The target is a DUF4160 domain-containing protein from the cyanobacterial family Leptolyngbyaceae, and the sequence used may be one domain of it.

Target sequence: MVKVFTYGSVVVQVLTRDEHSPPHVPVVSPNYSVELDISAPEIVVKPSSRKARIKNTPKFIKEAIAEVTVRREECKNIWKQYVNKGEFIDD

The site combines a helix with the long loop region that precedes it and one strand residue. The binder is a 91-residue minibinder.

Starting sequence: HDEYDYDNLSEEEKEDYKDLAINLIKMARRYKPGKASIVDKAIEAYKNGDEKAFRKYVREMFGLSEEDEEDSEDYYFELELAVRAYLEYFQ

The predicted pose of the binder on its target:
Amino acid sequence: MVKVFTYGSVVVQVLTRDEHSPPHVPVVSPNYSVELDISAPEIVVKPSSRKARIKNTPKFIKEAIAEVTVRREECKNIWKQYVNKGEFIDD
Amino acid sequence: HDEYDYDNLSEEEKEDYKDLAINLIKMARRYKPGKASIVDKAIEAYKNGDEKAFRKYVREMFGLSEEDEEDSEDYYFELELAVRAYLEYFQ
């Protein structure tokens, strides 16, 4: 995996082994995780994000979407560099 | 239990669930564009009090397997709260 950036104890990553489309990033903290689809400027949760924890999941996910939205271009560049699969709709 | 009861949520928690539900609906439209009717079916099942159908359509909307239903009750309850917040917002 390649670390794209962090905020607090949360790490935004690109996984580089056996990854498939669409372009996406795991957002991981000690207690929670979610995968976000970065293929479009409007960031959404990627299907099958079963790793999200229940009690603070909405707040964690909301913050993850906000942070990745701001730094989407960094995530996009790392994805293209190490995975380069799938399409970004704004290319 | 009572911590997952919609009426016991704070207003901030309800807003977080509403925001999550909006994002999950956008996700469903992106990943399953021919499945827009799944959202409508979940709404209809909710209005009719058909809990089995509601849970089925929520699970189908987010790509969860039937096998996960028993082992992921807390996660399923989180999705149910999110869809309820969405319905309150859009009714």

The starting binder engages the site mainly through helix 1. Its Asp16, Tyr17, Asp19 and Leu20 meet the target helix around Pro58, Ile61 and Lys62, while its residues 23 to 31 run along the target loop from Glu42 to Pro47 and reach Asp37 on the strand. Each step edits the parent, meaning the best design so far. All structures and binding effects are computed rather than measured, and they may be mistaken.

## Step 1: N23Y

N23Y, in helix 1, is predicted to impair binding. In the parent, Asn23 hydrogen-bonds to the backbone of target Ile43 and Val45 and rests against Val44 and Ile65. The variant cannot be placed reliably, perhaps because a bulky ring cannot reproduce the close fit of a small amide.

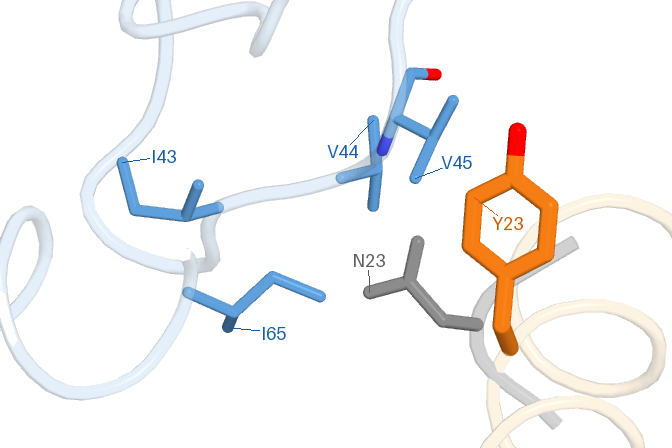
N23Y laid onto the parent's pose, with the old side chain gray, the new one orange, and target Ile43, Val44, Val45 and Ile65 blue. Dashes in these pictures mark polar contacts in a single prediction; only those that persist from model to model count as bonds in the text.

## Step 2: R30E

The predicted effect of R30E is strongly negative. Binder Arg30 forms a salt bridge with target Asp37, hydrogen-bonds to the Glu42 backbone and lies against Val44. Glutamate probably replaces this attraction with repulsion from both acidic residues, and no dependable pose emerges.

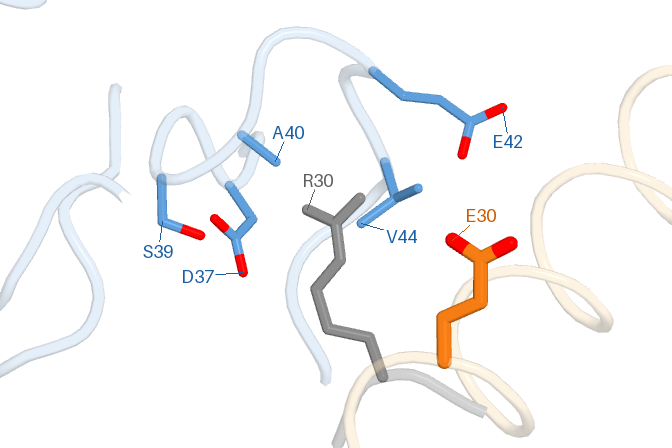
R30E laid onto the parent's pose, near target Asp37, Glu42 and Val44.

## Step 3: N23H

With N23H, the design is less likely to bind, by the model. Its placement is uncertain, as with tyrosine. Histidine can form hydrogen bonds, but its ring may not meet the target backbone at Ile43 and Val45 with the geometry of asparagine.

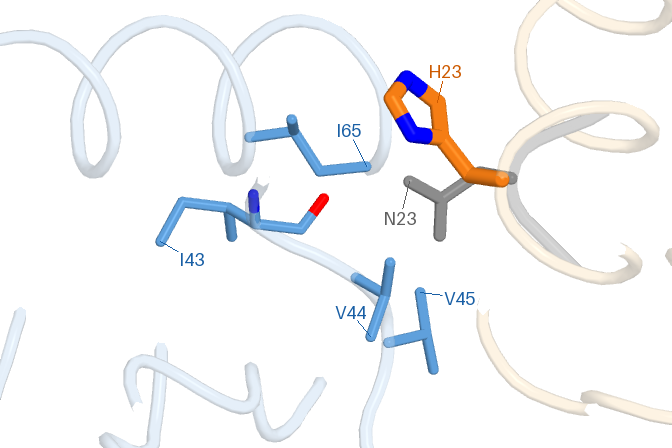
N23H beside target Ile43, Val44, Val45 and Ile65.

## Step 4: D16F

D16F is expected to reduce affinity sharply. Binder Asp16 sits against target Pro58 and pairs with Lys62. Phenylalanine could in principle cover the proline, but it cannot form the salt bridge, which may be why the variant finds no well-defined position.

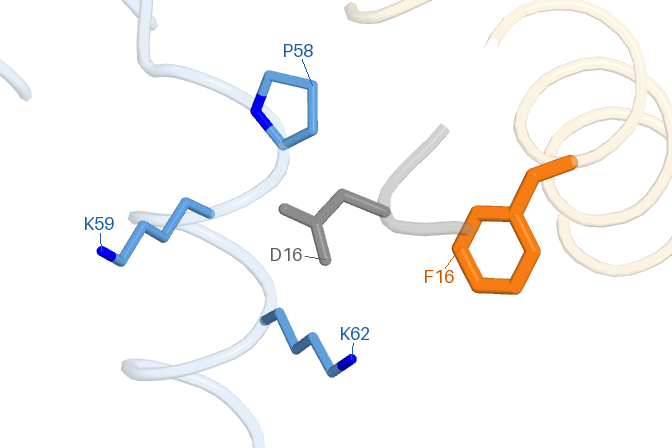
D16F laid onto the parent's pose, near target Pro58, Lys59 and Lys62.

## Step 5: L64M

L64M, in a binder loop, leaves predicted binding essentially unchanged. Neither side chain keeps a steady contact with the target, so exchanging one hydrophobic residue for another appears to matter little. The starting design remains the parent.

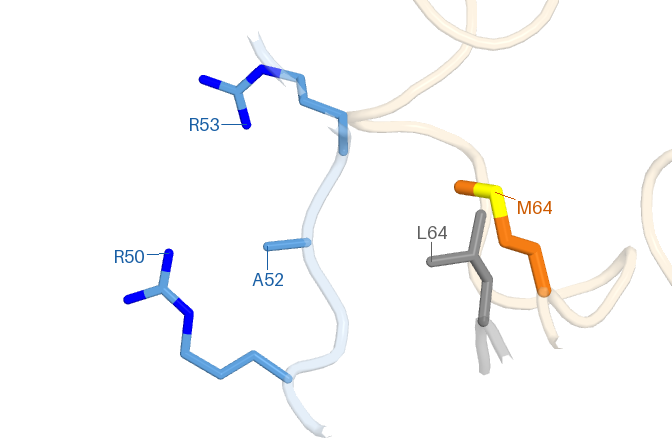
L64M with target Arg50, Ala52 and Arg53.

## Step 6: Y17F and D19E

Together, Y17F and D19E are predicted to improve binding, and both are carried forward. Binder Phe17 rests on target Pro58 as tyrosine does. Glu19 lies against target Lys62 in place of the Asp19 salt bridge, and binder Leu24 loses its contact with target Val45. These changes offer no clear reason for the gain, and neither edit can take the credit alone.

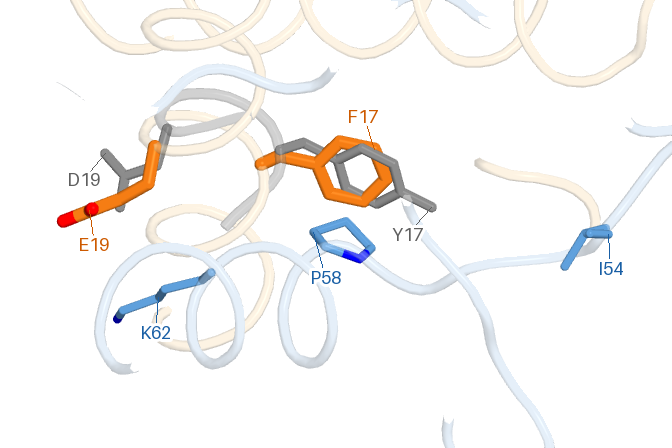
Y17F and D19E with target Ile54, Pro58 and Lys62.

## Step 7: E80K

E80K, in helix 4, has a positive predicted effect and enters the parent. Neither residue contacts the target steadily, and binder Tyr31 stops packing against target Asp37, so the contacts do not explain the result. The charge reversal might act on the binder's own electrostatics.

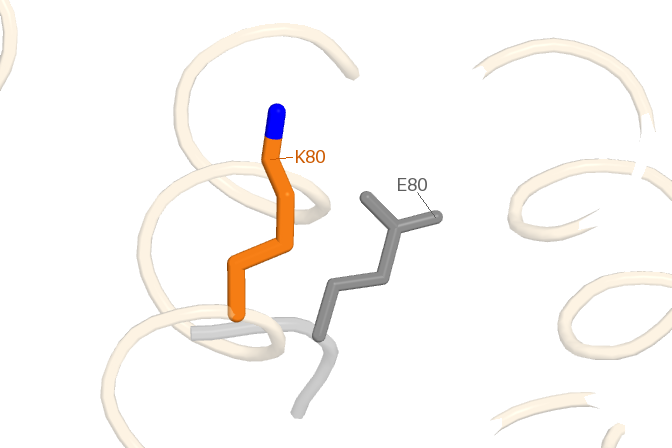
E80K, with the old binder laid onto the new pose and no target residue near enough to draw.

## Step 8: L20M

By the model, L20M makes the design far less likely to bind. Binder Leu20 sits on the hydrophobic patch formed by target Pro58 and Ile61. The variant has no reliable pose, suggesting that branched leucine fits here in a way that longer, more flexible methionine does not.

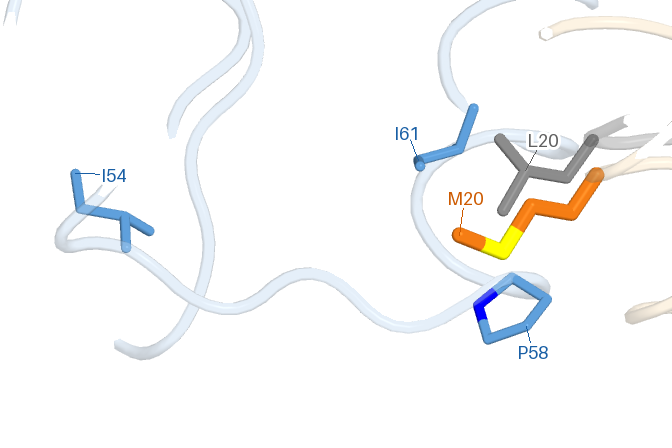
L20M near target Ile54, Pro58 and Ile61.

## Step 9: F17Y and G63E

The predicted effect of F17Y with G63E is about neutral, and the parent is retained. The restored Tyr17 keeps the contact with target Pro58, while Glu63, in a binder loop, only grazes target Ser49. The interface thus seems to gain or lose little.

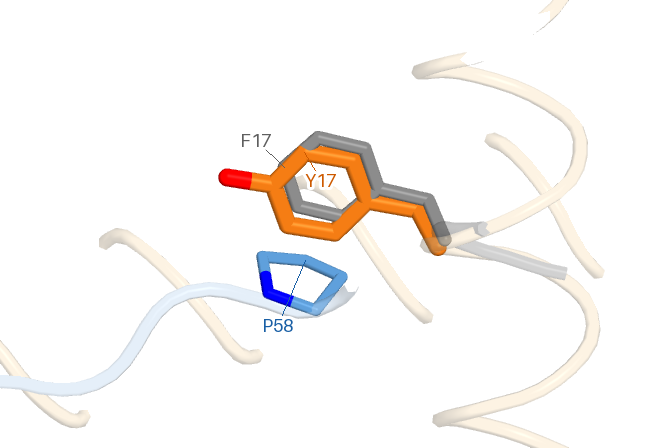
F17Y beside target Pro58.

## Step 10: F17Y and D74F

Combining F17Y with D74F is expected to reduce affinity. Binder residue 17 stays on target Pro58. In helix 4, Asp74 only brushes target Lys55, whereas Phe74 lies against Asn56. Binder Tyr31 also gains packing with target Asp37, and binder Asp68 a salt bridge with target Lys51. These added contacts leave the decline unexplained.

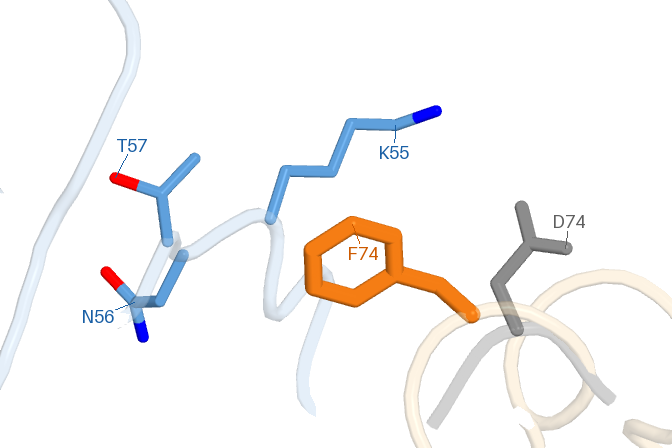
D74F near target Lys55, Asn56 and Thr57.

## Step 11: E15K

E15K is predicted to impair binding severely. Binder Glu15, in helix 1, has no lasting target contact, yet the variant cannot be positioned with confidence. One plausible cause is that a positive charge weakens the acidic stretch that faces the lysines of the target helix.

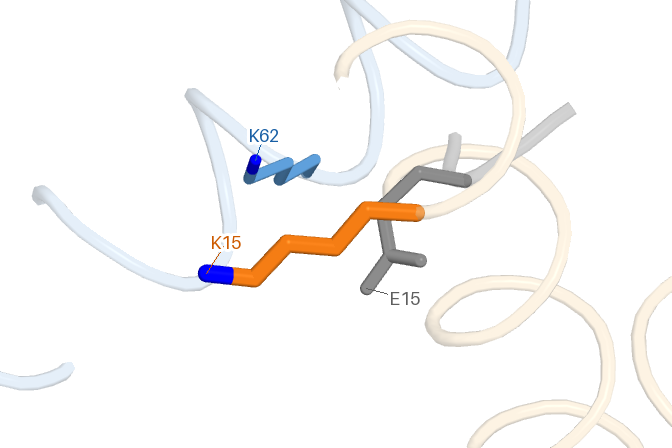
E15K with target Lys62.

## Step 12: D74N, Y75L and E78N

The helix 4 edits D74N, Y75L and E78N have a negative predicted effect. The original residues touch the target marginally at most. Both asparagines now hydrogen-bond to the backbone of target Asn56, and binder Leu75 meets target Ile54. Losing two negative charges near a basic loop may outweigh these gains, although the edits cannot be separated.

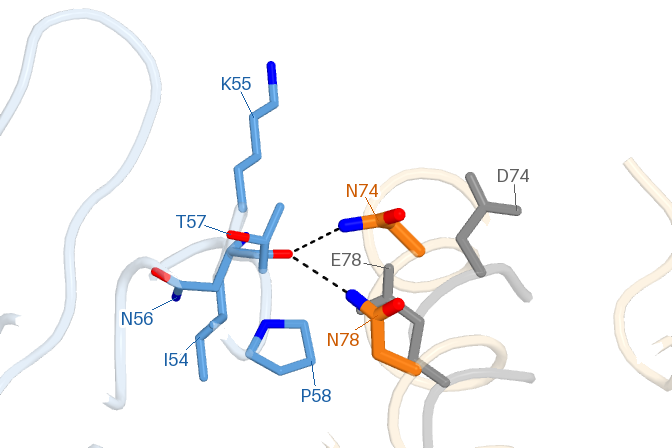
D74N and E78N with target residues Ile54 to Pro58.

## Step 13: D16L and M27V

D16L and M27V together are expected to reduce affinity greatly. Binder Leu16 keeps target Pro58 but gives up the Lys59 contact and Lys62 salt bridge, while binder Val27 keeps target Val44 but loses Pro47. The pose shifts, adding contacts along the target loop but pulling binder Phe17 and Leu20 off the target helix. The lost charge, the shorter side chain at 27, or both could be responsible.

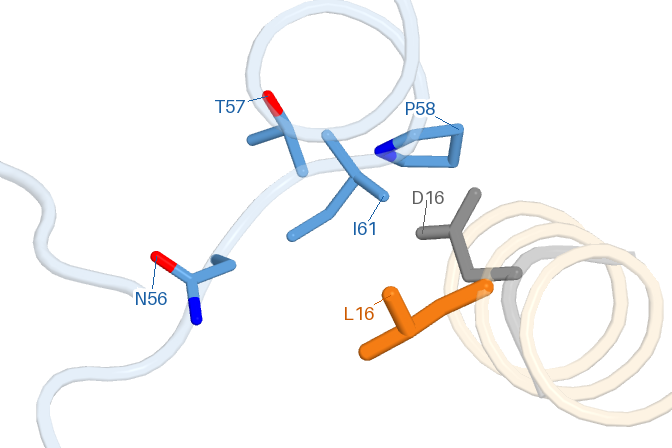
D16L, with the old binder laid onto the new pose, near target Asn56, Thr57, Pro58 and Ile61.

## Step 14: F17Y and E19K

For F17Y with E19K, the predicted effect is strongly negative. Binder Tyr17 still covers target Pro58. In the current parent, Glu19 both packs and forms a salt bridge with target Lys62, whereas Lys19 holds no contact. The packing of binder Asp16 also moves from target Lys59 to Lys62. Repulsion between lysines is the likeliest explanation, though E19K is not tested alone.

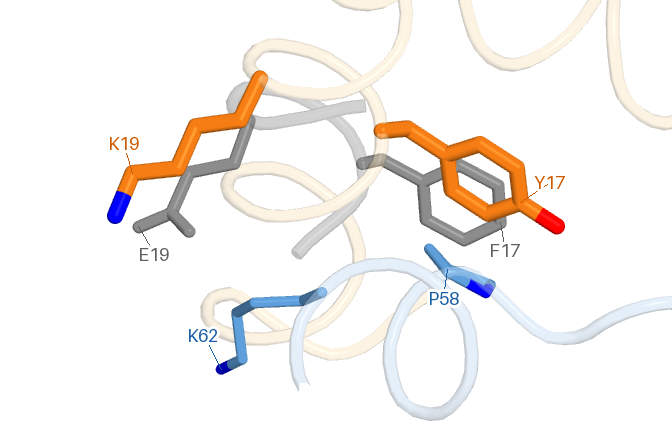
F17Y and E19K with target Pro58 and Lys62.

## Step 15: R30K

R30K leaves the design less likely to bind, according to the model. Lysine preserves the salt bridge to target Asp37 and adds a hydrogen bond to Ser39, but loses arginine's bond to the Glu42 backbone and its packing against Val44. Charge alone seems insufficient, perhaps because arginine's broad guanidinium group can serve several partners at once.

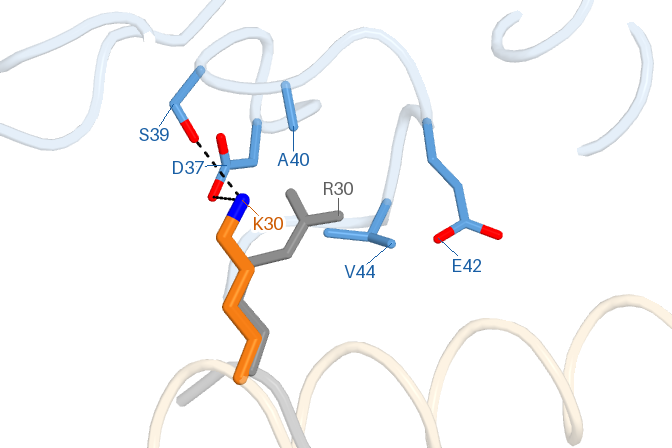
R30K among target Asp37, Ser39, Glu42 and Val44.

## Step 16: L79W

L79W, in helix 4, is predicted to impair binding markedly. Neither residue engages the target steadily, and a new salt bridge from binder Asp74 to target Lys55 does not account for the loss. The large indole may disturb the binder's own packing.

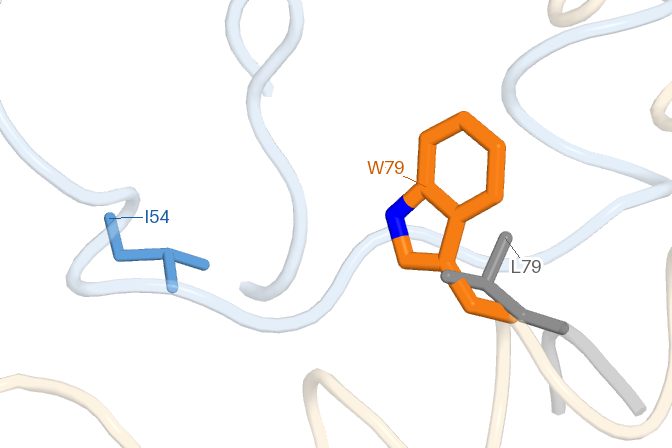
L79W with target Ile54.

## Step 17: F17Y, E19D and G63E

F17Y, E19D and G63E are jointly expected to enhance affinity, and this variant becomes the parent. Binder residue 17 still meets target Pro58, residue 19 keeps its packing and salt bridge with target Lys62, and binder Glu63 makes no steady contact. Only E19D distinguishes this design from the neutral one of step 9, so the shorter acid appears preferable in this background. Step 6 gains with the opposite exchange alongside Y17F, so the preference may depend on context.

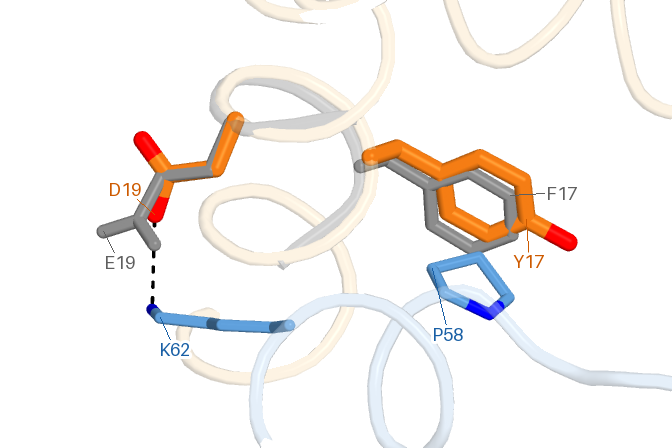
F17Y and E19D with target Pro58 and Lys62.

## Step 18: Y17N, K26E and M27R

With Y17N, K26E and M27R, the model finds binding far less likely. In the parent, Tyr17 covers target Pro58, Lys26 pairs with target Glu42, and Met27 lies across target Val44 and Pro47. The variant yields no trustworthy pose. Removing the ring, setting acid against acid and putting a charge on a hydrophobic patch could each contribute.

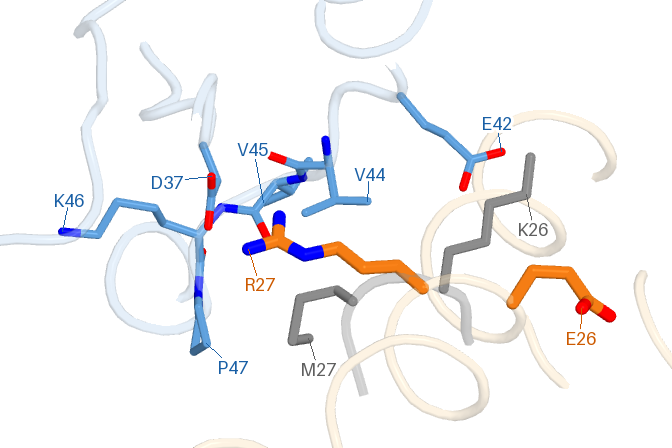
K26E and M27R laid onto the parent's pose, near target Asp37, Glu42, Val44 and Pro47.

## Step 19: S72Y and D74F

S72Y and D74F, both in helix 4, are predicted to improve binding and are kept. Tyr72 loses serine's faint contact with target Ala52, while Phe74 packs against target Lys55, where the parent's aspartate has no steady contact. Binder Glu12, Tyr31 and Phe62 gain contacts with target Lys59, Lys46 and Arg53, respectively. In exchange, binder Leu20 loses target Ile61, and binder Asn23 loses target Ile43 and Val44. Because D74F also appears in the unfavorable step 10, the gain cannot be assigned to the new phenylalanine contact alone.

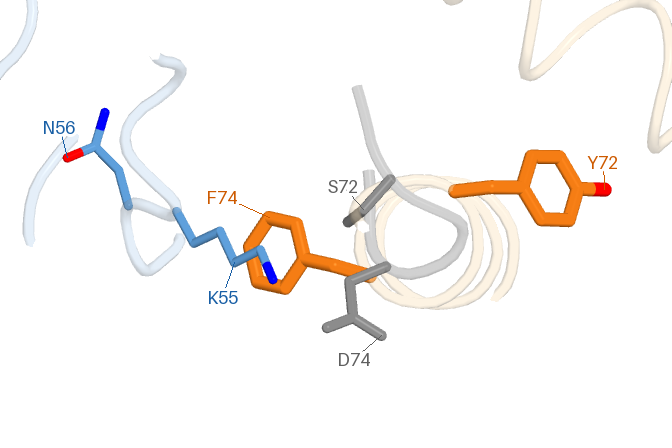
S72Y and D74F with target Lys55 and Asn56.

## The resulting design

The design from step 19 is the best overall and, by the model, is far more likely to bind than the start. It carries G63E, S72Y, D74F and E80K, with positions 17 and 19 back at their original residues.

Final sequence: HDEYDYDNLSEEEKEDYKDLAINLIKMARRYKPGKASIVDKAIEAYKNGDEKAFRKYVREMFELSEEDEEDYEFYYFELKLAVRAYLEYFQ

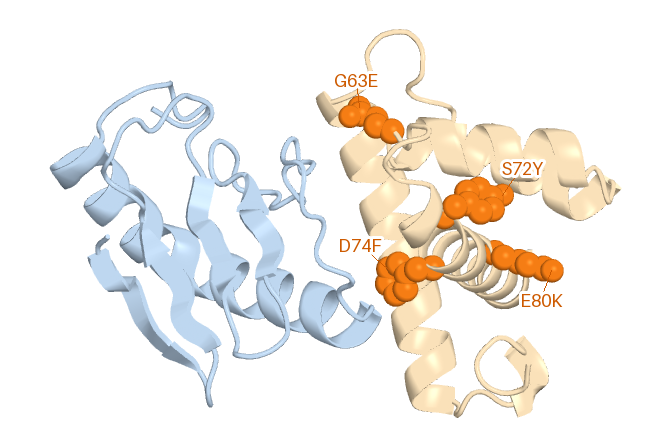
The final complex, with the target pale blue, the binder pale orange and side chains that differ from the start as orange spheres.

## What the target wants from a binder

The predictions favor a helix that is acidic at one end, largely hydrophobic in the middle and basic at the other. Binder Glu12, Asp16 and an acid at 19 complement target Lys59 and Lys62, and the nearby binder Glu15 is best retained. An aromatic ring at 17 and leucine at 20 cover target Pro58. Further along, the model prefers compact asparagine at 23, and the best designs keep Met27 against the hydrophobic residues of the target loop. Binder Lys26 pairs with target Glu42, while binder Arg30 and Tyr31 hold target Asp37, with arginine preferred to lysine at 30.

A second patch in the final model sets binder Phe62, Glu63, Asp68 and Tyr75 against target Arg53, and binder Asp71 and Phe74 against target Lys55. Acidic and aromatic side chains appear to suit this basic loop, although extra contacts there do not always improve predicted binding.

The predictions argue against positive charge at binder positions 15 and 19, negative charge at 30, hydrophobic replacements at 16, rings at 23, methionine at 20 and tryptophan at 79.